# Nanobody substitutions against a DUF6966 protein

The target is a DUF6966 domain-containing protein from Xanthomonadaceae.

Target sequence: MESMRELEEVLRRLVTLLSDPEAKQWRKRVEKYVGQIASGNVSGTSDFLAMYQGGMGSFLDLQGSSVDSHQELSSLRDRAYNLAREVVK

Starting nanobody, numbered sequentially along the chain: QVQLVESGGGLVQAGGSLRLSCVVSGSDVIILESGWYRQAPGKQRELVAAISSGDRTIYVDSVKGRFTISKDNAKKTVYLQMNSLKPEDTADYFCNLRVLKDYPYEVWGQGTQVTVSS

Backbone model:
């Protein structure tokens, strides 16, 4: 599926941007989901989408270290959400 | 619909201060992030400051220590306090929200002009 391949690509790039120690728990969760997607398994999608709840310390609270990396992080998070919704349709 | 209305721009002498406001109105959405961008004539729009849902902030290097982004959730307003203004800060300043309803998307204000004279 084209959406699955794009989702895997987006998730792998997202992992590279979550390199700070404070992002470690979130990086591990994204790594788990990318492994599932890479094997054609979408059963972890609702757990991944549940990460999009806001507040202090949330996945949505993570920032890039520069304005450029922050804009890429924000774009990848948005795209990952949309693609994850697509792969379970 | 989510709408953003900026105010607080104007003409100010170098070394002066301005406070920009962005009032958020419209449909219920989850706000993922709030930010201020600026665009000078002939240049690309650049991110100046962003504040996350958890109040973490990021700034472009050229404004660090001079500008402060904040928000007031009760008033649905995002602020940019701009101190020690320089002529190179002259630009249109745009409020931006990243929001989630059915899908994540961005909302932009119309902009407010800041002119810093030497």
């Amino acid at each position: 599926m084209e959406s699955m391949r794009e989702l895997e690509e987006v998730l792998r790039r997202l992992v590279t941007l979550l390199s700070d120690p404070e992002a470690k728990q979130w990086r591990k969760r994204v790594e788990k989901y990318v492994g599932q997607i890479a094997s054609g398994n979408v059963s972890g999608t609702s757990d991944f989408l549940a990460m999009y709840q806001g507040g202090m310390g949330s996945f949505l609270d993570l920032q890039g270290s520069s304005v450029d990396s922050h804009q890429e992080l924000s774009s990848l998070r948005d795209r990952a959400y949309n693609l994850a919704r697509e792969v379970v349709k | 619909q989510v709408q953003l209305v900026e105010s607080g721009g104007g003409l100010v002498q170098a070394g002066g201060s301005l406070r920009l406001s962005c009032v958020v109105s419209g449909s219920d959405v989850i706000i993922l992030e709030s930010g201020w961008y600026r665009q000078a004539p002939g240049k690309q729009r650049e991110l100046v400051a962003a504040i996350s849902s958890g109040d973490r902030t990021i700034y472009v290097d050229s404004v660090k220590g001079r500008f402060t982004i904040s928000k007031d959730n009760a008033k649905k307003t995002v602020y940019l306090q701009m101190n020690s203004l320089k002529p190179e800060d002259t630009a249109d300043y745009f409020c931006n929200l990243r929001v989630l309803k059915d899908y994540p998307y961005e909302v932009w204000g119309q902009g407010t002009q800041v002119t810093v004279s030497s």

All structures, and all verdicts on whether binding rises, falls or holds, are computed rather than measured.

## The CDR3 and CDR2 loops

Problem: Binding-wise, should the binder substitution R98S be kept or tossed?

Solution: Toss it; predicted binding worsens sharply. In CDR3, R98 forms a salt bridge with target D78, rests against target S74 and hydrogen-bonds to its backbone. Serine manages only a hydrogen bond to D78, probably a poor replacement for the charge pair. The starting nanobody remains the template, the best design so far.

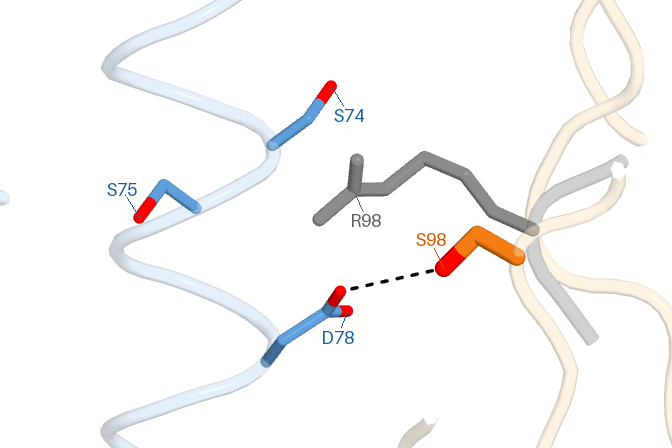
R98S beside target S74, S75 and D78, with the old side chain gray, the new one orange and target residues blue. Here and below, any dashes link polar atoms that lie close in one sampled model; the description keeps to bonds found in a majority of the models.

Problem: Does pairing S52Y with L100F do anything to binding?

Solution: Yes, it greatly weakens predicted binding. In the template, S52 of CDR2 hydrogen-bonds to target D61, and L100 of CDR3 lies against target Y81. The variant cannot be placed reliably on the target. Crowding by the larger rings is plausible, but neither can be singled out.

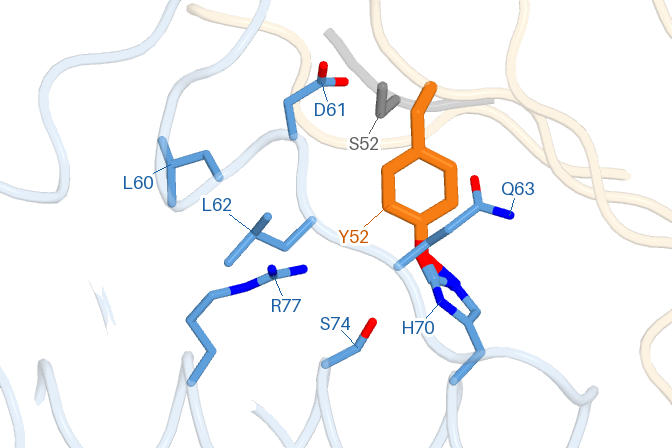
S52Y among target L60, D61, Q63 and H70.

Problem: Does binding drop in the R98G variant?

Solution: Yes, it is predicted to drop. Glycine has no side chain to reach target S74 or D78, and binder D102 and P104 also lose contacts. The missing salt bridge is again a likely cause, though the contacts do not explain why glycine costs less than serine.

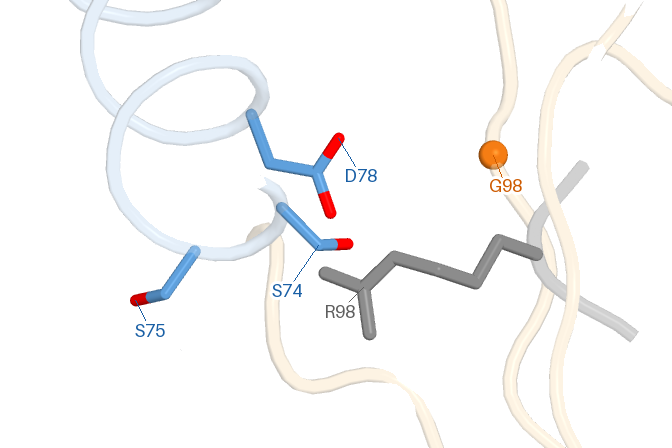
R98G near target S74, S75 and D78.

Problem: Would R56K improve, impair or maintain binding?

Solution: It is expected to maintain it, and the template stays. In CDR2, R56 forms a salt bridge with target E22, touches target D61 and makes a backbone hydrogen bond to target Q63. Lysine simply leans on D61 and Q63, suggesting that the bridge is dispensable.

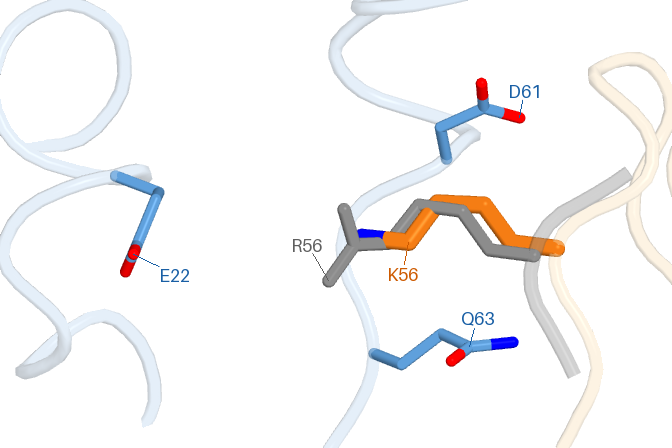
R56K with target E22, D61 and Q63.

Problem: Is it correct that R56H outperforms the template in binding?

Solution: No, it is predicted to underperform by a wide margin. Histidine keeps the contacts with target D61 and Q63 but loses target E22. Since lysine gives up that bridge harmlessly, the position may need a long, flexible, positive side chain, and histidine is shorter and mostly neutral.

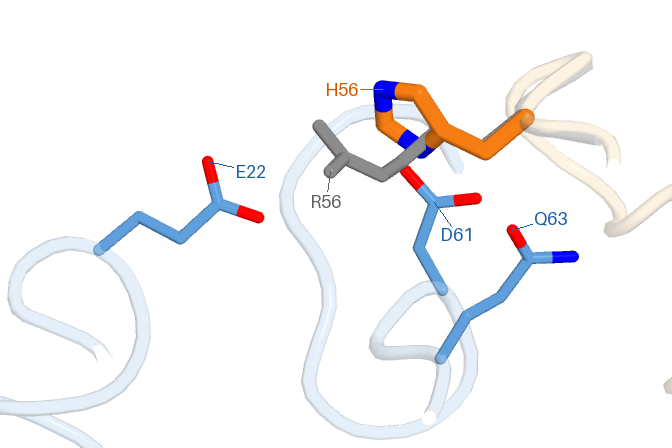
R56H with target E22, D61 and Q63.

Problem: Does G54R compromise binding?

Solution: Yes, modelled binding is severely compromised. The binder's glycine only grazes target G55, M56 and D61, whereas arginine presses against target G57 and D61. Binder R56, R98 and L100 each lose a contact, and R98 sits near the like-charged target R77, so the added bulk appears to shift the whole nanobody.

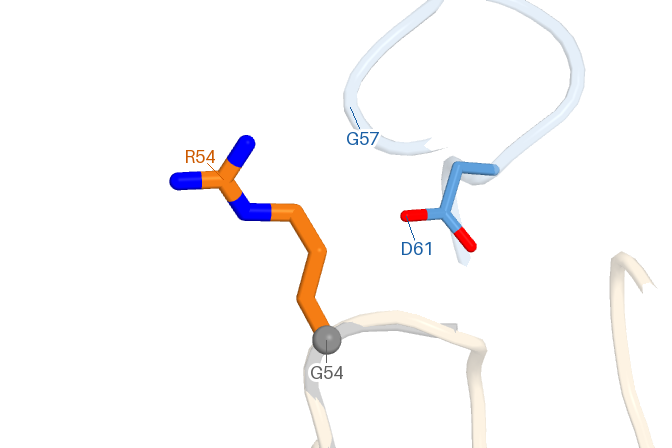
G54R beside target G57 and D61, with the old binder laid onto the new pose.

## CDR1 and its neighbouring loops

Problem: Should L32M with L100I be kept or tossed?

Solution: Either would do; predicted binding is about the same, and the template stays. Methionine in CDR1 covers target L60 as leucine does, while binder position 100 trades target Y81 for target Y52. Both sites remain hydrophobic, which may explain the tolerance.

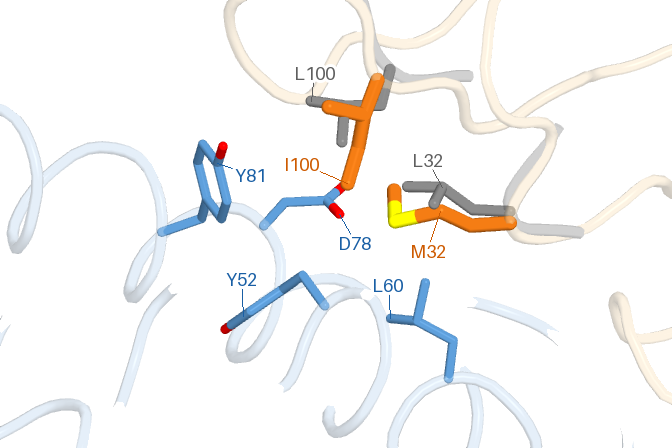
L32M and L100I with target Y52, L60, D78 and Y81.

Problem: Does combining I30R with R56K affect binding at all?

Solution: Yes, it strengthens predicted binding, and both substitutions enter the template. I30 in CDR1 has no lasting partner, but arginine reaches the backbone of target Y52 with a hydrogen bond. Binder K56 still touches target D61, and neighbouring T57 gains a backbone hydrogen bond to target Q63. Because R56K alone is neutral, I30R probably supplies the gain.

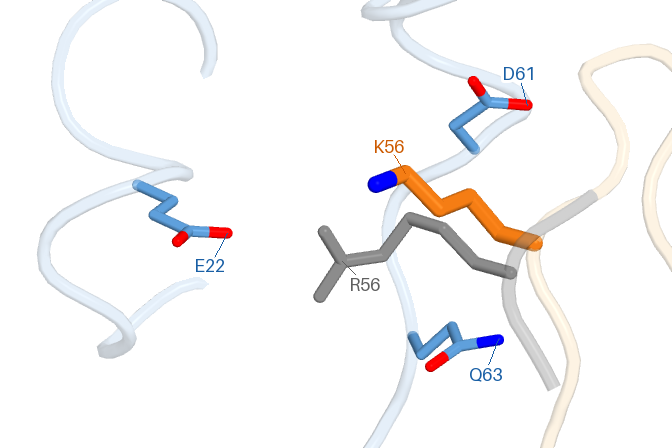
R56K, one of the two substitutions, with target E22, D61 and Q63.

## Along CDR3

Problem: Does binding drop with E106Q?

Solution: No, computed binding climbs, and Q106 joins the template. Neither side chain holds a steady contact with the target, although binder L32 picks up packing against target L60. Removing a negative charge may suit this acid-rich site, but no direct contact explains the gain.

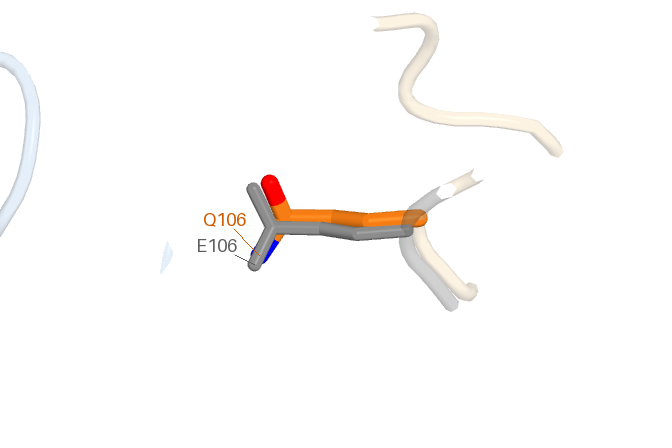
E106Q, with no target residue close enough to draw.

Problem: Is L100F alone likely to improve, impair or maintain binding?

Solution: It is predicted to impair it. Phenylalanine meets target Y81 just as leucine does, while backbone hydrogen bonds elsewhere are both gained and lost. The rigid ring may fit less comfortably, but the contacts give no clear cause.

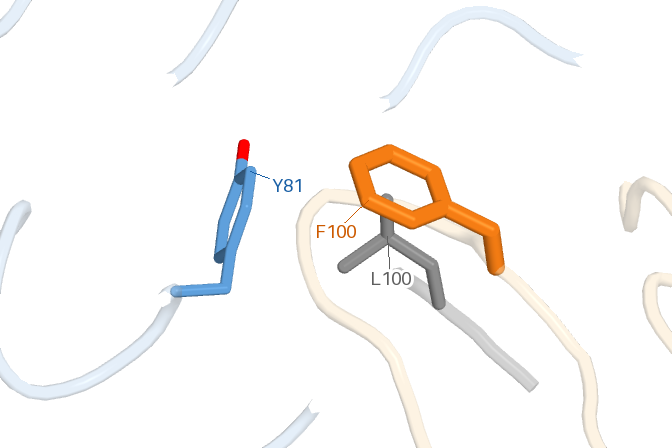
L100F beside target Y81.

## Across the binding loops

Problem: Is it fair to say that R30F with S52H outperforms the template?

Solution: No, its predicted binding falls far short. Phenylalanine settles on target L60, giving up arginine's hydrogen bonds to the backbone of target Y52 and Q53. Histidine exchanges serine's bond to target D61 for bonds to target H70 and the L60 backbone. The new contacts apparently fail to repay the losses, and either substitution could be responsible.

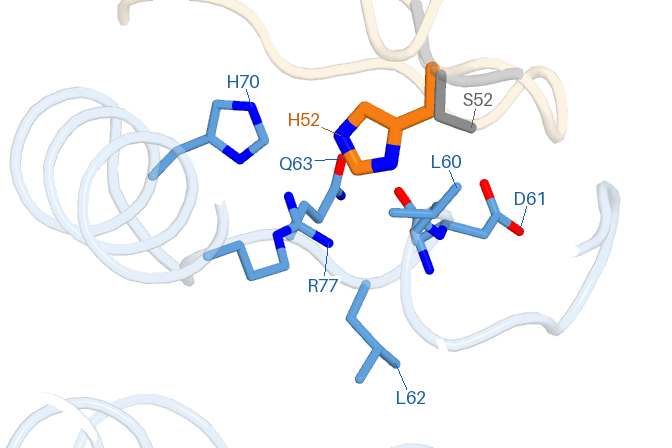
S52H among target L60, D61, Q63 and H70.

Problem: Do G54L and R98I together compromise binding?

Solution: Yes, predicted binding suffers heavily, and no dependable pose emerges. In the template, binder G54 makes a backbone hydrogen bond to target D61, and R98 pairs with target D78. Adding bulk at the first site and removing charge at the second echo earlier losses, though their shares cannot be separated.

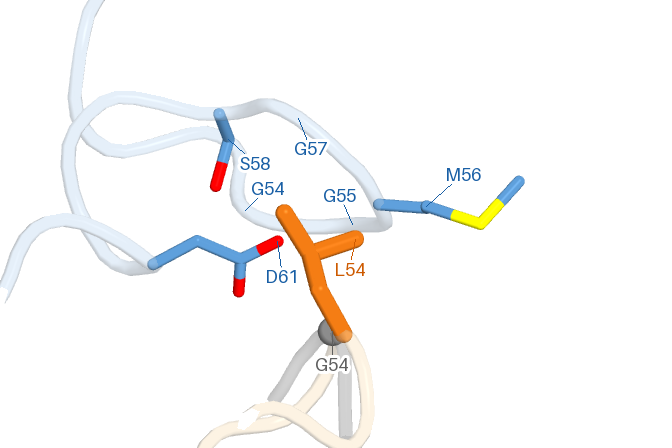
G54L near target G55, M56, G57 and D61, with the variant laid onto the template's pose.

Problem: For binding, is R30L one to keep or toss?

Solution: Toss it; modelled binding worsens. Leucine merely brushes target Y52, and its side chain cannot donate arginine's hydrogen bonds to the backbone of target Y52 and Q53. This supports the idea that the position rewards a long hydrogen-bond donor.

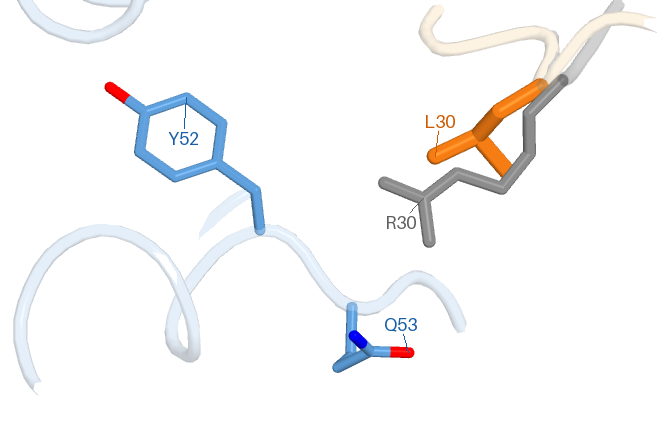
R30L beside target Y52 and Q53.

Problem: Does P104I make any difference to binding?

Solution: Yes, it strengthens predicted binding and becomes part of the template. The CDR3 proline lies against target D78, Y81 and N82. Isoleucine keeps the first two, adds target Y52 and makes a backbone hydrogen bond to N82, while binder Y103 gains contact with target E86. Broader packing and a backbone NH, which proline lacks, may both help.

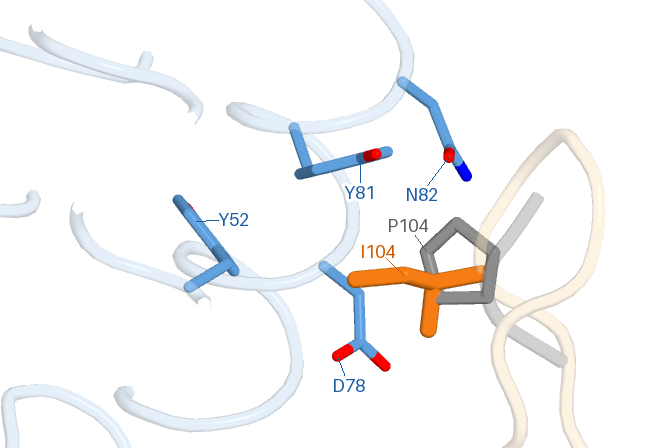
P104I with target Y52, D78, Y81 and N82.

## Polar positions in CDR2 and CDR1

Problem: Does binding fall in the S52N variant?

Solution: No, it holds steady in the prediction, and the template keeps serine. Asparagine preserves the hydrogen bond to target D61 while nearby contacts reshuffle, so a small, neutral, polar residue seems sufficient.

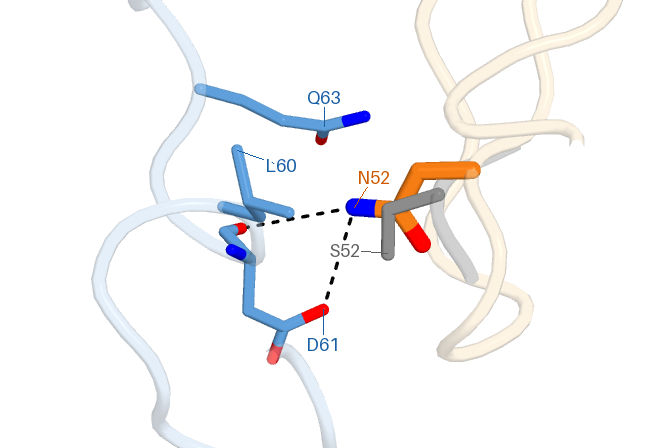
S52N near target L60, D61 and Q63.

Problem: Would E33D with S52D improve, impair or maintain binding?

Solution: The pair is expected to impair it. Shortening E33 in CDR1 loses its hydrogen bond to target H70, and binder D52 replaces a bond to target D61 with a nearby like charge. Lost reach, repulsion or both could account for the decline.

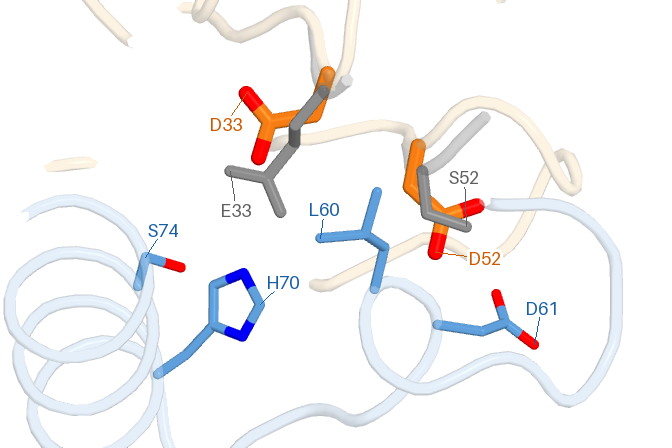
S52D and E33D with target L60, D61, H70 and S74.

Problem: Is it true that D28T outperforms the template?

Solution: No, predicted binding is on par, so D28 stays. Neither residue at this CDR1 position engages the target steadily, which probably explains the indifference.

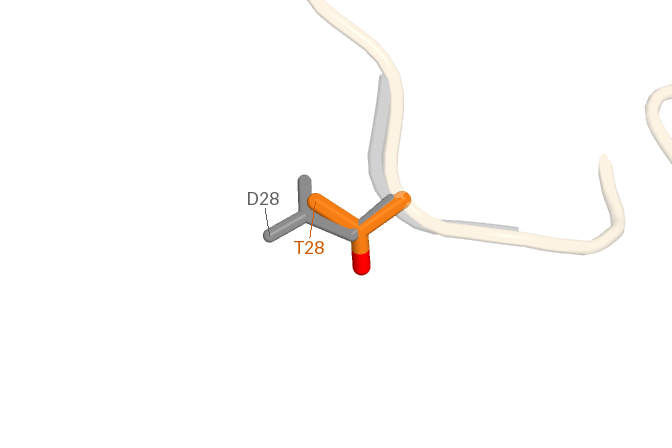
D28T, with no target residue close enough to draw.

## The whole interface

The best design carries I30R, R56K, P104I and E106Q. It is predicted to bind far better than the starting nanobody, with a confidently modelled interface.

Final sequence: QVQLVESGGGLVQAGGSLRLSCVVSGSDVRILESGWYRQAPGKQRELVAAISSGDKTIYVDSVKGRFTISKDNAKKTVYLQMNSLKPEDTADYFCNLRVLKDYIYQVWGQGTQVTVSS

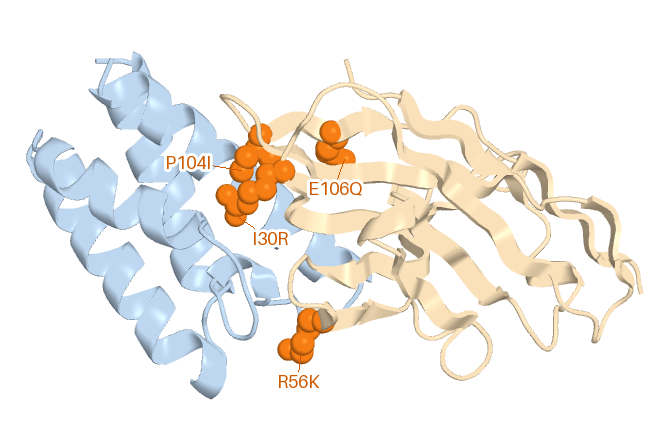
The final complex, with the target pale blue, the binder pale orange and the side chains that differ from the start as orange spheres.

In CDR3, the predictions favor arginine at 98 to pair with target D78, an aliphatic residue at 100 near target Y81, and isoleucine at 104 against target Y52, D78 and Y81. Neutral glutamine beats glutamate at 106. In CDR1, they favor arginine at 30 to reach the backbone of target Y52 and Q53, while retaining a hydrophobic residue at 32 for target L60 and glutamate at 33 for target H70. In CDR2, around target D61 and Q63, they favor a small neutral hydrogen-bond donor at 52, glycine at 54, and lysine or arginine at 56.

Binder L47, I58 and V60 cover target V67, and binder D102 and Y103 meet target R85, although none of these is varied here.

The predictions argue against removing R98, enlarging binder position 54, or placing histidine at 56, phenylalanine at 100 or a hydrophobic residue at 30. Rings and acids at binder position 52 also look risky, though they appear only alongside other substitutions.